Substitutions in a nanobody directed at a maturase-domain protein

The surface that the binder covers consists of two helical stretches and an adjoining loop, where hydrophobic side chains lie among polar and charged ones. It belongs to the target, a group II intron maturase-specific domain-containing protein from Pseudomonadota, of which the sequence shown may be a single domain. All structures and binding outcomes here are computed predictions, with no affinity measurements behind them.

Target sequence: MRLKLKNVNEWARLVRNKYSLSYIWELFCAKLEGHIRYFGVSFNIERVKVFVNKAVLTLFKWLNRRSQRKSFNWEQFSLFIGKNPLPKIKVHHPLF

Starting nanobody: EVQLVESGGGLVQAGGSLRLSCVASGIDSSLLLMAWYRQPPGNERDWVATINIDGTQYADSVKGRFTVSRDNAKNTLYLQMNSLEPEDTATYYCWDFYDSIWGQGTLVTVSS

Modelled complex:
Amino acid sequence: MRLKLKNVNEWARLVRNKYSLSYIWELFCAKLEGHIRYFGVSFNIERVKVFVNKAVLTLFKWLNRRSQRKSFNWEQFSLFIGKNPLPKIKVHHPLF
Amino acid sequence: EVQLVESGGGLVQAGGSLRLSCVASGIDSSLLLMAWYRQPPGNERDWVATINIDGTQYADSVKGRFTVSRDNAKNTLYLQMNSLEPEDTATYYCWDFYDSIWGQGTLVTVSS
Repeated sequence: MRLKLKNVNEWARLVRNKYSLSYIWELFCAKLEGHIRYFGVSFNIERVKVFVNKAVLTLFKWLNRRSQRKSFNWEQFSLFIGKNPLPKIKVHHPLF
Repeated sequence: EVQLVESGGGLVQAGGSLRLSCVASGIDSSLLLMAWYRQPPGNERDWVATINIDGTQYADSVKGRFTVSRDNAKNTLYLQMNSLEPEDTATYYCWDFYDSIWGQGTLVTVSS
């Protein structure tokens, strides 16, 4: 879990000024979907939910630092997420 | 199946208080990342508050007046609204980020 969050943190730090918000979000959701599909078994589902929550907070941290004087705040982020939903968290790899 | 049901809305005079509830069923999220939104008549849906694993965040327009809390044993998210103003008139919705679903909404009307 921590190693994966460190990778999200480093990625978000590097890309926050390189790409548009919509493209960063597209890439982020693809990373989350891959993680959910790989680790989304019934005994791991709660851990996947915690990972997704912390990954979203990590991305927000770096998006809040995109502009020198203008920050991307929680209100703007929440409205964006409301219009651009996160990938659904469900069991993709049943053990049987 | 996953459902969110908001309740507790109604008519209240300015300066009054209401407590909204959002009962979640079929959700296995433990209410880890959820939000309250509101839609004033004839306007777009606005963000009100978010609750996550690390804490709560509020829109500037409601900070200090509204408080989000949760009761995981009841699978219920609450919005305590104090010092209500006519500008708070809206249909209030809860949102579950993990299952990407909205509730049906509960109407709050604040009269002057």

Residues are numbered sequentially along each chain, without an antibody numbering scheme. Each round alters the parent, meaning the best design so far, and substitutions are always in the binder. The starting design has no reliably modelled position on the target.

Round 1. Phe97 to Leu replaces an aromatic ring in CDR3 with a smaller, branched side chain. With the parent's placement uncertain, Phe97 has no assignable partners. Predicted binding holds steady. The variant is no more reliably placed, so the result says little about this position, and the parent is kept.

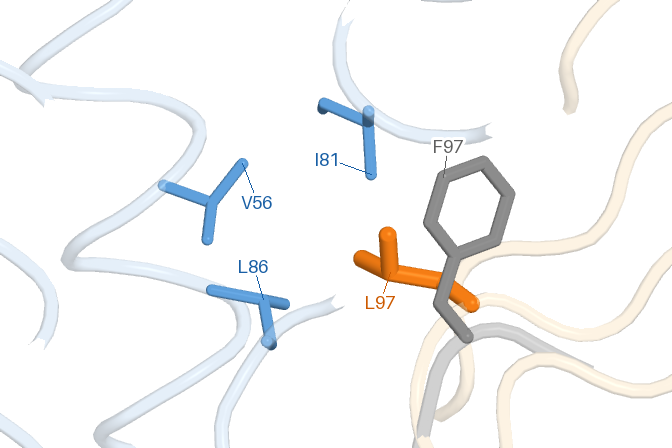
Phe97 to Leu is shown near target Val56, Ile81 and Leu86, with the old side chain gray, the new one orange and target residues blue, as in all close-ups. Only one of the repeated predictions is pictured each time, with dashes for its possible hydrogen bonds; the text goes by what most predictions agree on, which may be fewer bonds.

Round 2. Thr50 to Ser removes a methyl group from a CDR2 residue with no established contacts. Introducing it is expected to leave binding about the same. The hydroxyl survives this conservative exchange, but no convincing complex emerges, and the parent stands.

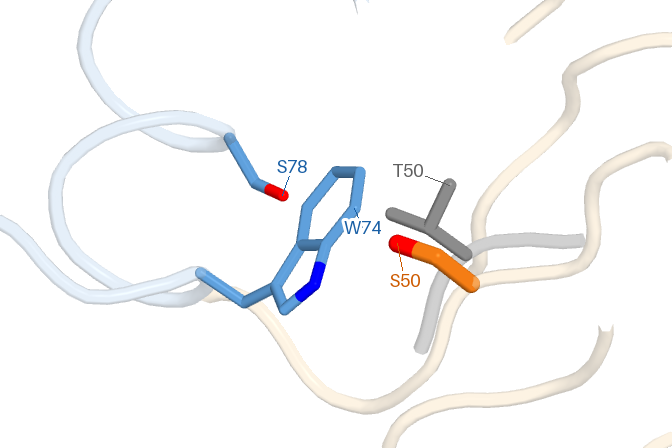
Thr50 to Ser is shown with target Trp74 and Ser78.

Round 3. Asp28 to Glu in CDR1, Thr50 to Glu and Asn52 to Arg in CDR2, and Tyr98 to Arg in CDR3 put long, charged side chains at four positions whose partners are unknown. With these in place, the binder is predicted to bind more loosely. Charges are costly to bury, but without a dependable structure no cause can be assigned. The set is discarded.

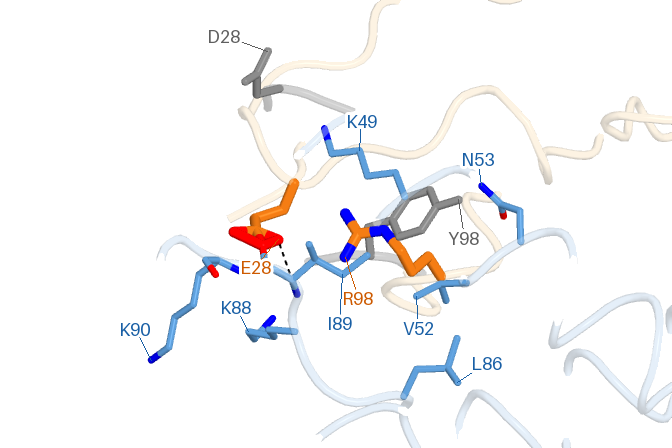
Tyr98 to Arg and Asp28 to Glu are shown with target residues including Lys49, Asn53, Lys88 and Lys90.

Round 4. Leu33 to Phe in CDR1 is combined with Asp54 to Phe and Gln57 to Thr in CDR2, and with Tyr98 to Phe. None of the old residues has a defined contact. The combination weakens computed binding and is not retained. The orientation remains unresolved, so added aromatic surface is not sufficient here, although one substitution could be masking the benefit of another.

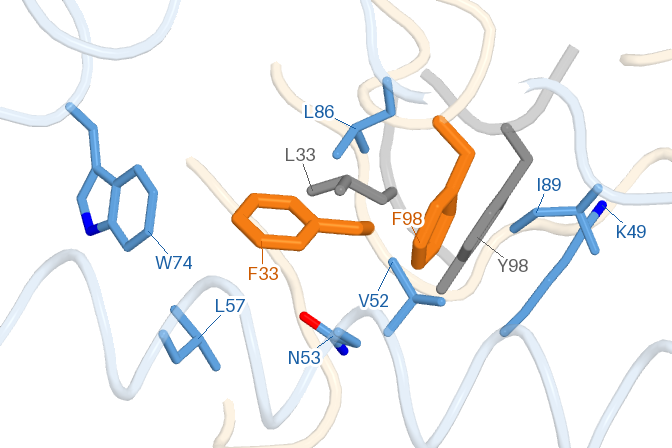
Tyr98 to Phe and Leu33 to Phe are shown with target residues including Val52, Asn53, Leu57 and Trp74.

Round 5. Asp28 to Phe, Ile53 to Val, Asp54 to Ala and Tyr98 to Met remove two negative charges and reshape all three loops, again at positions without known partners. Predicted binding deteriorates. The model still cannot place the binder with confidence and offers no contacts to explain the decline. The starting design remains the parent.

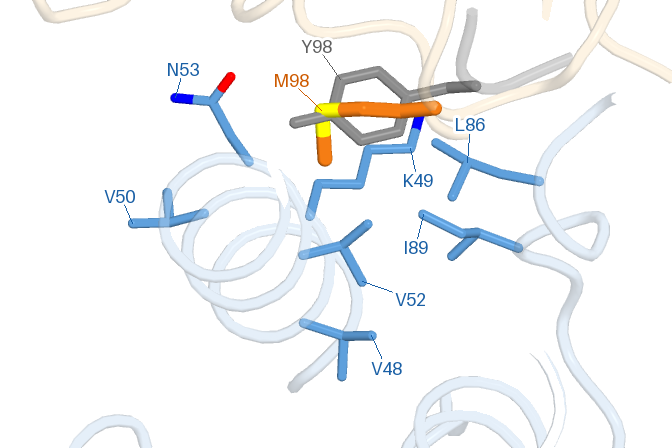
Tyr98 to Met is shown with target residues including Lys49, Val52, Asn53 and Ile89.

Round 6. Leu33 to Trp enlarges a CDR1 side chain, and Tyr98 to Phe removes a CDR3 hydroxyl. Neither old residue has an assignable contact. Introducing the pair is predicted to raise binding greatly, and a defined complex appears. Binder Trp33 lies against target Asn53, Val56, Leu57, Trp74, Phe77 and Ile81, while binder Phe98 meets target Lys49, Val52, Asn53 and Ile89. The broad indole probably anchors the binder by bridging both helices, with the phenyl ring covering a neighboring nonpolar patch. This round cannot divide the credit, and both substitutions pass into the new parent.

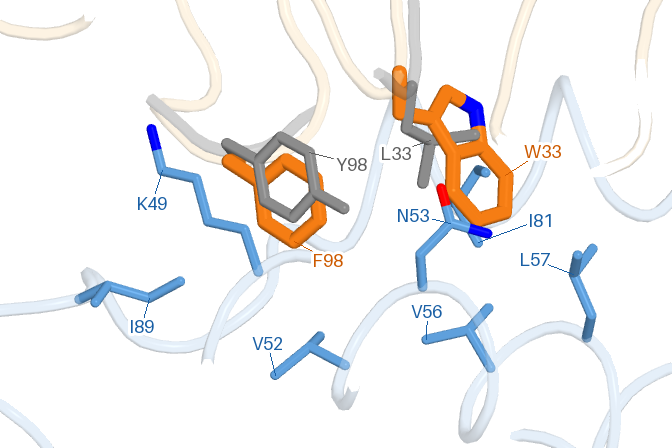
Tyr98 to Phe and Leu33 to Trp are shown with target residues including Val52, Val56, Leu57, Ile81 and Ile89.

Round 7. Phe97 to Tyr adds a hydroxyl to a ring that rests on target Val56, Ile81 and Leu86. The resulting binder is expected to bind more loosely. Of those partners, Tyr97 keeps only Ile81. Binder Trp33 trades target Leu57 and Trp74 for Leu86, and binder Tyr37 loses target Ser78, although binder Asn52 picks up target Leu57. A polar tip seems poorly suited to this hydrophobic patch and may displace its neighbors. Phe97 stays.

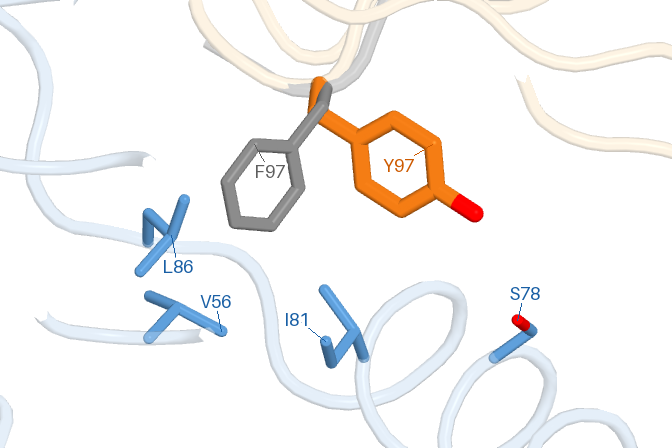
Phe97 to Tyr is shown with target Val56, Ser78, Ile81 and Leu86.

Round 8. Trp33 to Leu and Phe98 to Tyr restore the starting residues at the positions that span the helices and cover target Val52 and Ile89. They come with Gln57 to Arg, beside target Trp74, and Phe97 to Leu, on target Val56, Ile81 and Leu86. Together they sharply weaken modelled binding. Leu33 only grazes target Asn53, and Leu97 retains just Ile81. Arg57 still meets target Trp74, and Tyr98 keeps its packing while adding hydrogen bonds to the backbone of target Lys49 and Asn53. Lost hydrophobic contact, especially from the indole, is the likeliest cause, and the parent is unchanged.

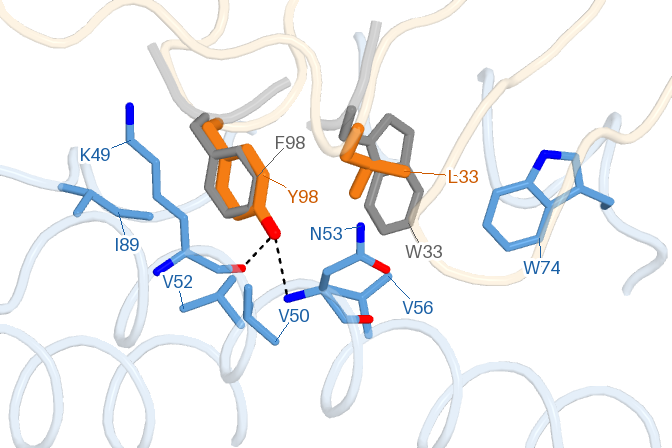
Phe98 to Tyr and Trp33 to Leu are shown with target residues including Lys49, Asn53, Val56 and Trp74.

Round 9. Phe98 to Met substitutes a flexible chain for the ring lying on target Lys49, Val52, Asn53 and Ile89. Predicted binding improves, and the variant becomes the parent. Met98 gives up Ile89 but keeps the other partners. Meanwhile, binder Asp99 forms a salt bridge with target Lys49, and binder Phe97 reaches target Trp25. The gain may come from letting CDR3 settle differently while position 98 stays nonpolar.

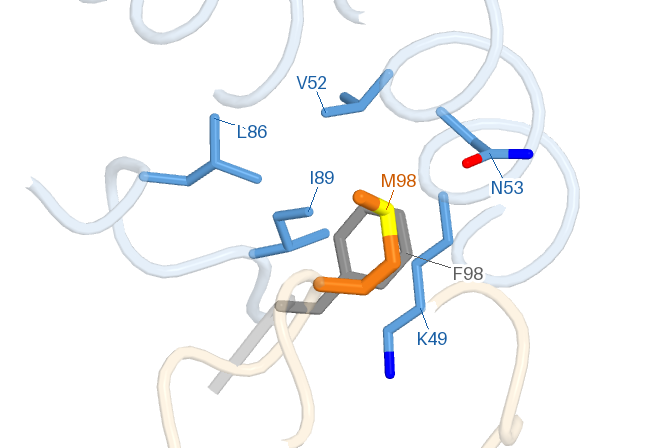
Phe98 to Met is shown with target Lys49, Val52, Asn53, Leu86 and Ile89.

Round 10. Ser29 to Gly, Thr50 to Gln, Phe97 to Leu and Met98 to Phe are made together. In the parent, Ser29 has no persistent partner and Thr50 only brushes target Ser78. Phe97 contacts target Trp25, Val56, Ile81 and Leu86, and Met98 contacts target Lys49, Val52 and Asn53. Introducing the set is expected to raise binding, and all four are carried forward. Gln50 hydrogen-bonds to target Ser78, Leu97 keeps Val56 and Leu86, and Phe98 settles among Ile45, Val48, Lys49, Val52 and Ile89. Gly29 makes only glancing contacts, but its flexibility may help binder Ser30 form new backbone hydrogen bonds to target Glu46 and Lys49. Binder Leu32 also gains target Asn53. These gains apparently outweigh losses that include the Asp99 salt bridge and the contact of binder Trp33 with target Phe77, though no substitution can be credited alone.

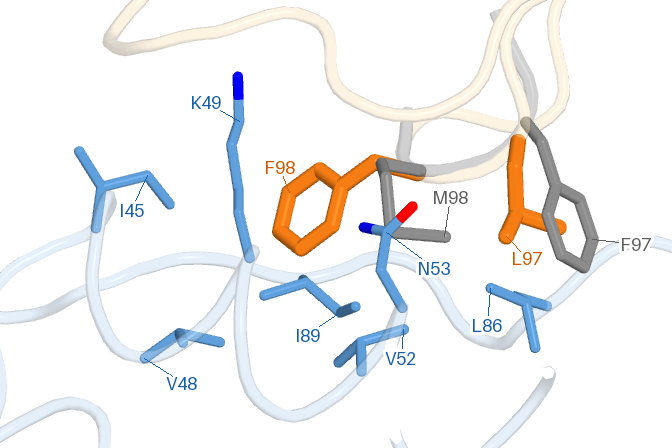
Met98 to Phe and Phe97 to Leu are shown with target residues including Ile45, Val48, Val52, Leu86 and Ile89.

Round 11. Trp33 to Val, Ile53 to Trp, Trp95 to His and Phe98 to Leu redistribute bulk across the interface. Binder Trp33 covers target Val56, Leu57 and Trp74, binder Ile53 touches target Lys54 and Leu57, binder Trp95 lies on target Ile81 and Gly82, and binder Phe98 occupies the patch around target Val52. The variant is predicted to bind far more loosely and no longer has a reliable placement. Shrinking three aromatic residues at once plausibly removes too much packing for a tryptophan elsewhere to replace. The parent is kept.

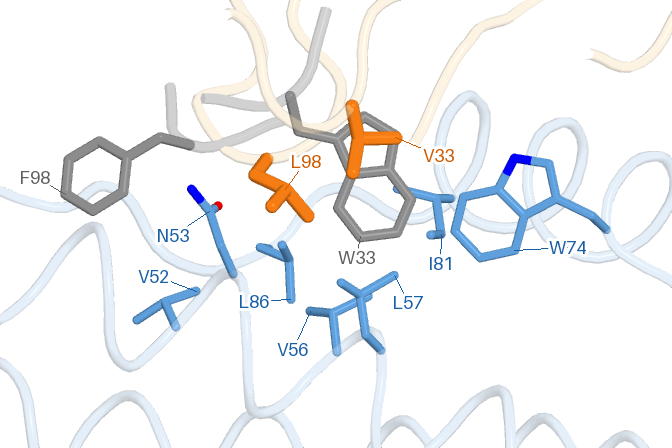
Phe98 to Leu and Trp33 to Val are shown with target residues including Val52, Val56, Leu57 and Trp74.

Round 12. Ser30 to Pro alters a CDR1 residue that hydrogen-bonds to target Glu46 and Lys49 through backbone atoms and makes a further hydrogen bond to Glu46. The substitution leaves computed binding essentially as it is. Proline, which lacks both a hydroxyl and an amide hydrogen, packs against Glu46 instead and preserves the backbone bond to Lys49. Packing and loop rigidity may offset the lost bonds. With no clear gain, Ser30 is retained.

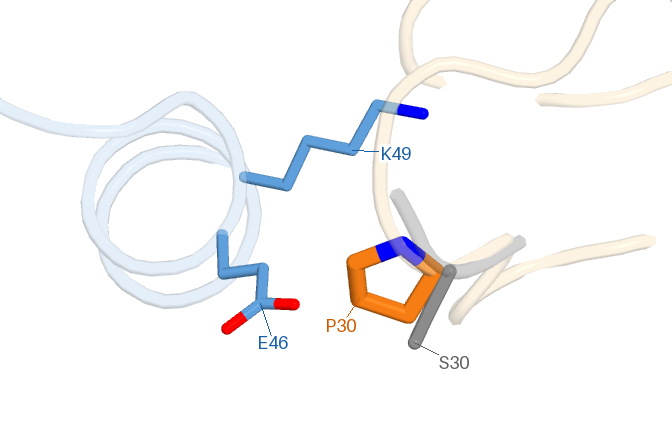
Ser30 to Pro is shown with target Glu46 and Lys49.

Round 13. Leu97 to Tyr changes the residue on target Val56 and Leu86, and Ser100 to Asp changes one that touches target Pro85 and hydrogen-bonds to the Leu86 backbone. Predicted binding deteriorates, and neither is kept. Tyr97 leaves both partners to contact Ile81 and hydrogen-bond to Ser78, while Asp100 keeps Pro85 but loses the backbone bond. Binder Trp33 also slips off target Leu57. As in round 7, tyrosine appears to unsettle the hydrophobic center, although the aspartate may share responsibility.

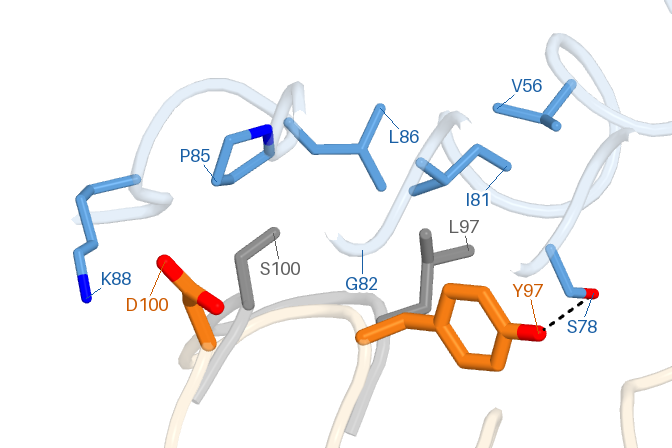
Leu97 to Tyr and Ser100 to Asp are shown with target residues including Val56, Ser78, Ile81, Pro85 and Leu86.

Round 14. Leu32 to Ser shortens a side chain lying along target Lys49, Val50 and Asn53, and Trp95 to Lys replaces the ring over target Ile81 and Gly82. Introducing both is predicted to lower binding. Ser32 retains only Lys49, and Lys95 only Gly82. Binder Ile53 gains target Val50 and Asn53, but binder Leu97 loses target Val56, and binder Phe98 loses target Ile45 and Val48. The two hydrophobic residues probably support the central packing as well as making their own contacts. Both remain in the parent.

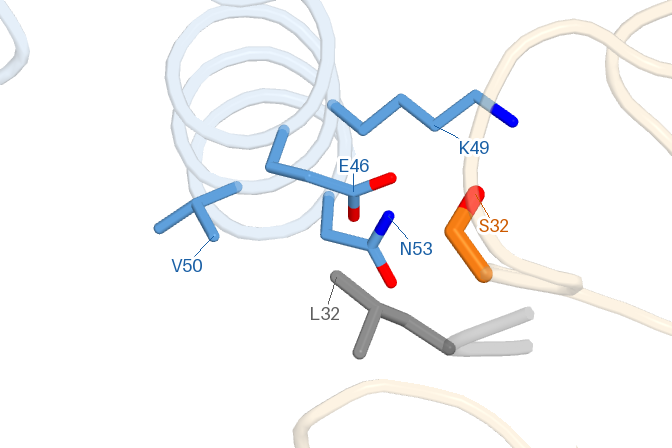
Leu32 to Ser is shown with target Glu46, Lys49, Val50 and Asn53.

Round 15. Ser30 to Thr and Gln57 to Glu alter residues that meet target Glu46 and Lys49, and target Trp74, respectively. They accompany Leu97 to Arg and Phe98 to Ala, at the positions covering target Val56 and Leu86 and the patch around Val52. This variant is expected to bind much more loosely, and its position on the target becomes uncertain. A charge among hydrophobic residues, beside the space vacated by a ring, is a likely cause, but the four effects cannot be separated. The set is rejected.

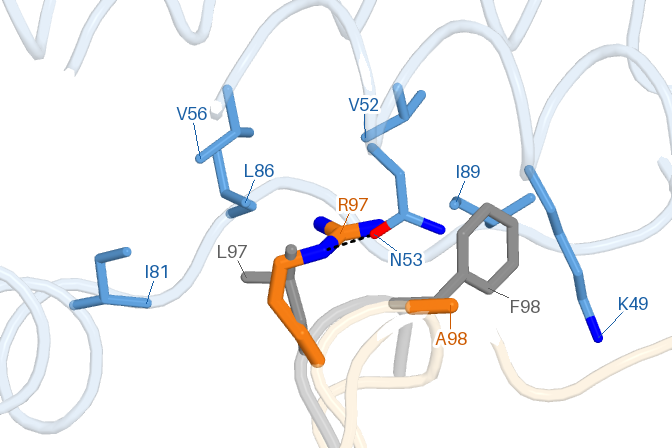
Leu97 to Arg and Phe98 to Ala are shown with target residues including Val52, Val56, Leu86 and Ile89.

Round 16. Asp28 to Thr changes a residue that touches target Ile45 and makes a backbone hydrogen bond to target Lys49. Trp33 to Leu shrinks the side chain on target Val56, Leu57 and Trp74. The pair greatly weakens modelled binding and is discarded. Thr28 preserves both interactions, whereas Leu33 makes only marginal contact with target Asn53. Binder Gln50 and Asn52 pick up target Trp74 and Leu57, apparently without compensating. The contacts implicate position 33, where leucine seems too small to bridge the helices.

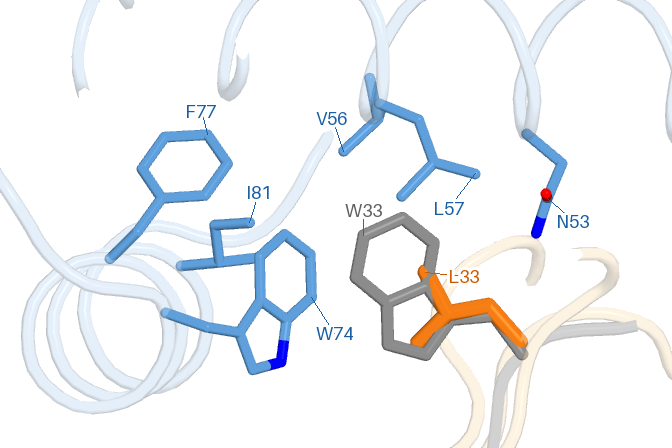
Trp33 to Leu is shown with target Asn53, Val56, Leu57, Trp74, Phe77 and Ile81.

Round 17. Trp33 to Gly, made alone, removes the whole side chain from target Val56, Leu57 and Trp74. Predicted binding deteriorates severely, so Trp33 stays. Gly33 offers only a backbone hydrogen bond to target Asn53, and new contacts from binder Gln50 and Ile53 do not make up the difference. This isolates the importance of the tryptophan and supports its inferred role as an anchor.

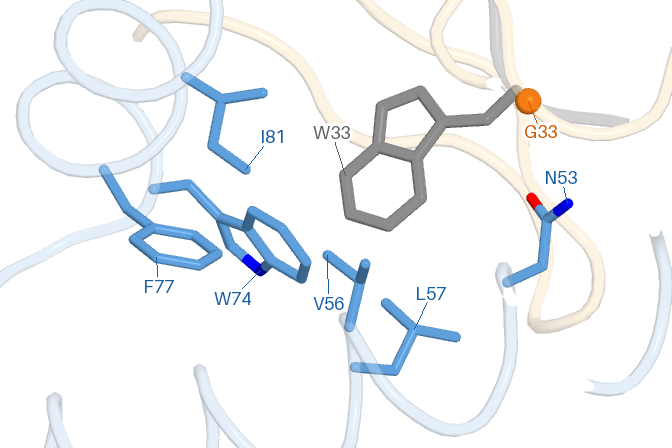
Trp33 to Gly is shown with target Asn53, Val56, Leu57, Trp74, Phe77 and Ile81.

Round 18. Asp28 to Tyr and Ser100 to Met enlarge two peripheral residues, the first beside target Ile45 and Lys49, the second touching target Pro85 and bonded to the Leu86 backbone. Introducing them is expected to lower binding. Tyr28 keeps the old interactions and adds target Val91, while Met100 packs against Pro85, Leu86 and Lys88 but forfeits the hydrogen bond. Binder Leu97 also loses target Val56. Extra contact at the rim seems not to repay these losses, and the parent is kept.

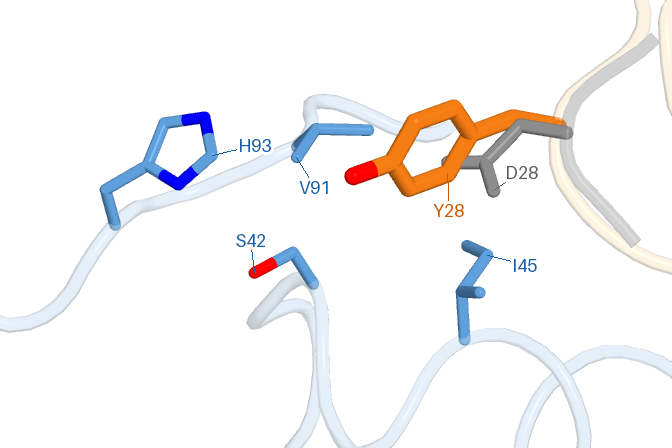
Asp28 to Tyr is shown with target Ser42, Ile45, Val91 and His93.

The best design is that of round 10, which differs from the start by Ser29 to Gly, Leu33 to Trp, Thr50 to Gln, Phe97 to Leu and Tyr98 to Phe. It has a confidently modelled interface and far better predicted binding than the starting nanobody.

Final nanobody: EVQLVESGGGLVQAGGSLRLSCVASGIDGSLLWMAWYRQPPGNERDWVAQINIDGTQYADSVKGRFTVSRDNAKNTLYLQMNSLEPEDTATYYCWDLFDSIWGQGTLVTVSS

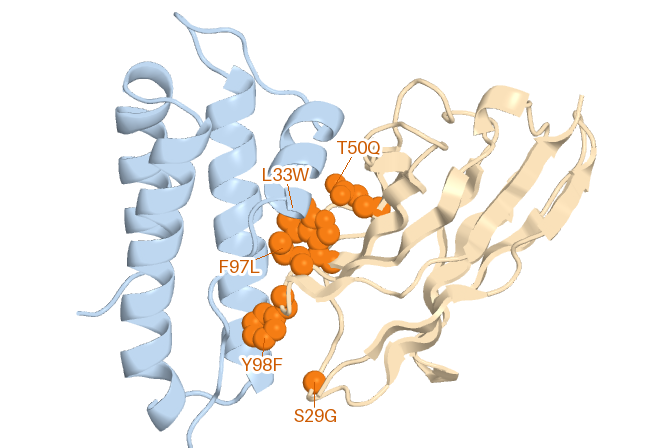
The whole final complex is shown with the target pale blue, the binder pale orange and the side chains that differ from the start as orange spheres.

Against this target, the predictions favor a hydrophobic center built on binder Trp33, which covers target Val56, Leu57 and Trp74. Position 98 suits a sizable nonpolar residue near target Val52: Met outperforms Phe in one background, while Phe serves in the best design. Position 97 accommodates Leu or Phe against target Val56 and Leu86. Binder Leu32 and Trp95 appear to support this center, though they are never tested singly.

Around it, the model favors hydrogen bonds from the binder's CDR1 backbone to target Lys49, from binder Gln50 to target Ser78 and from binder Ser100 to the backbone of target Leu86, with proline tolerated at position 30. The framework also contributes, although it is not varied: binder Tyr37 and Trp47 lie along the target helix bearing Ser78, and binder Glu44 pairs with target Lys83. The predictions argue most strongly against shrinking Trp33, then against Tyr at position 97 and, from combined substitutions only, against charged or small residues in the hydrophobic center and added bulk at the rim.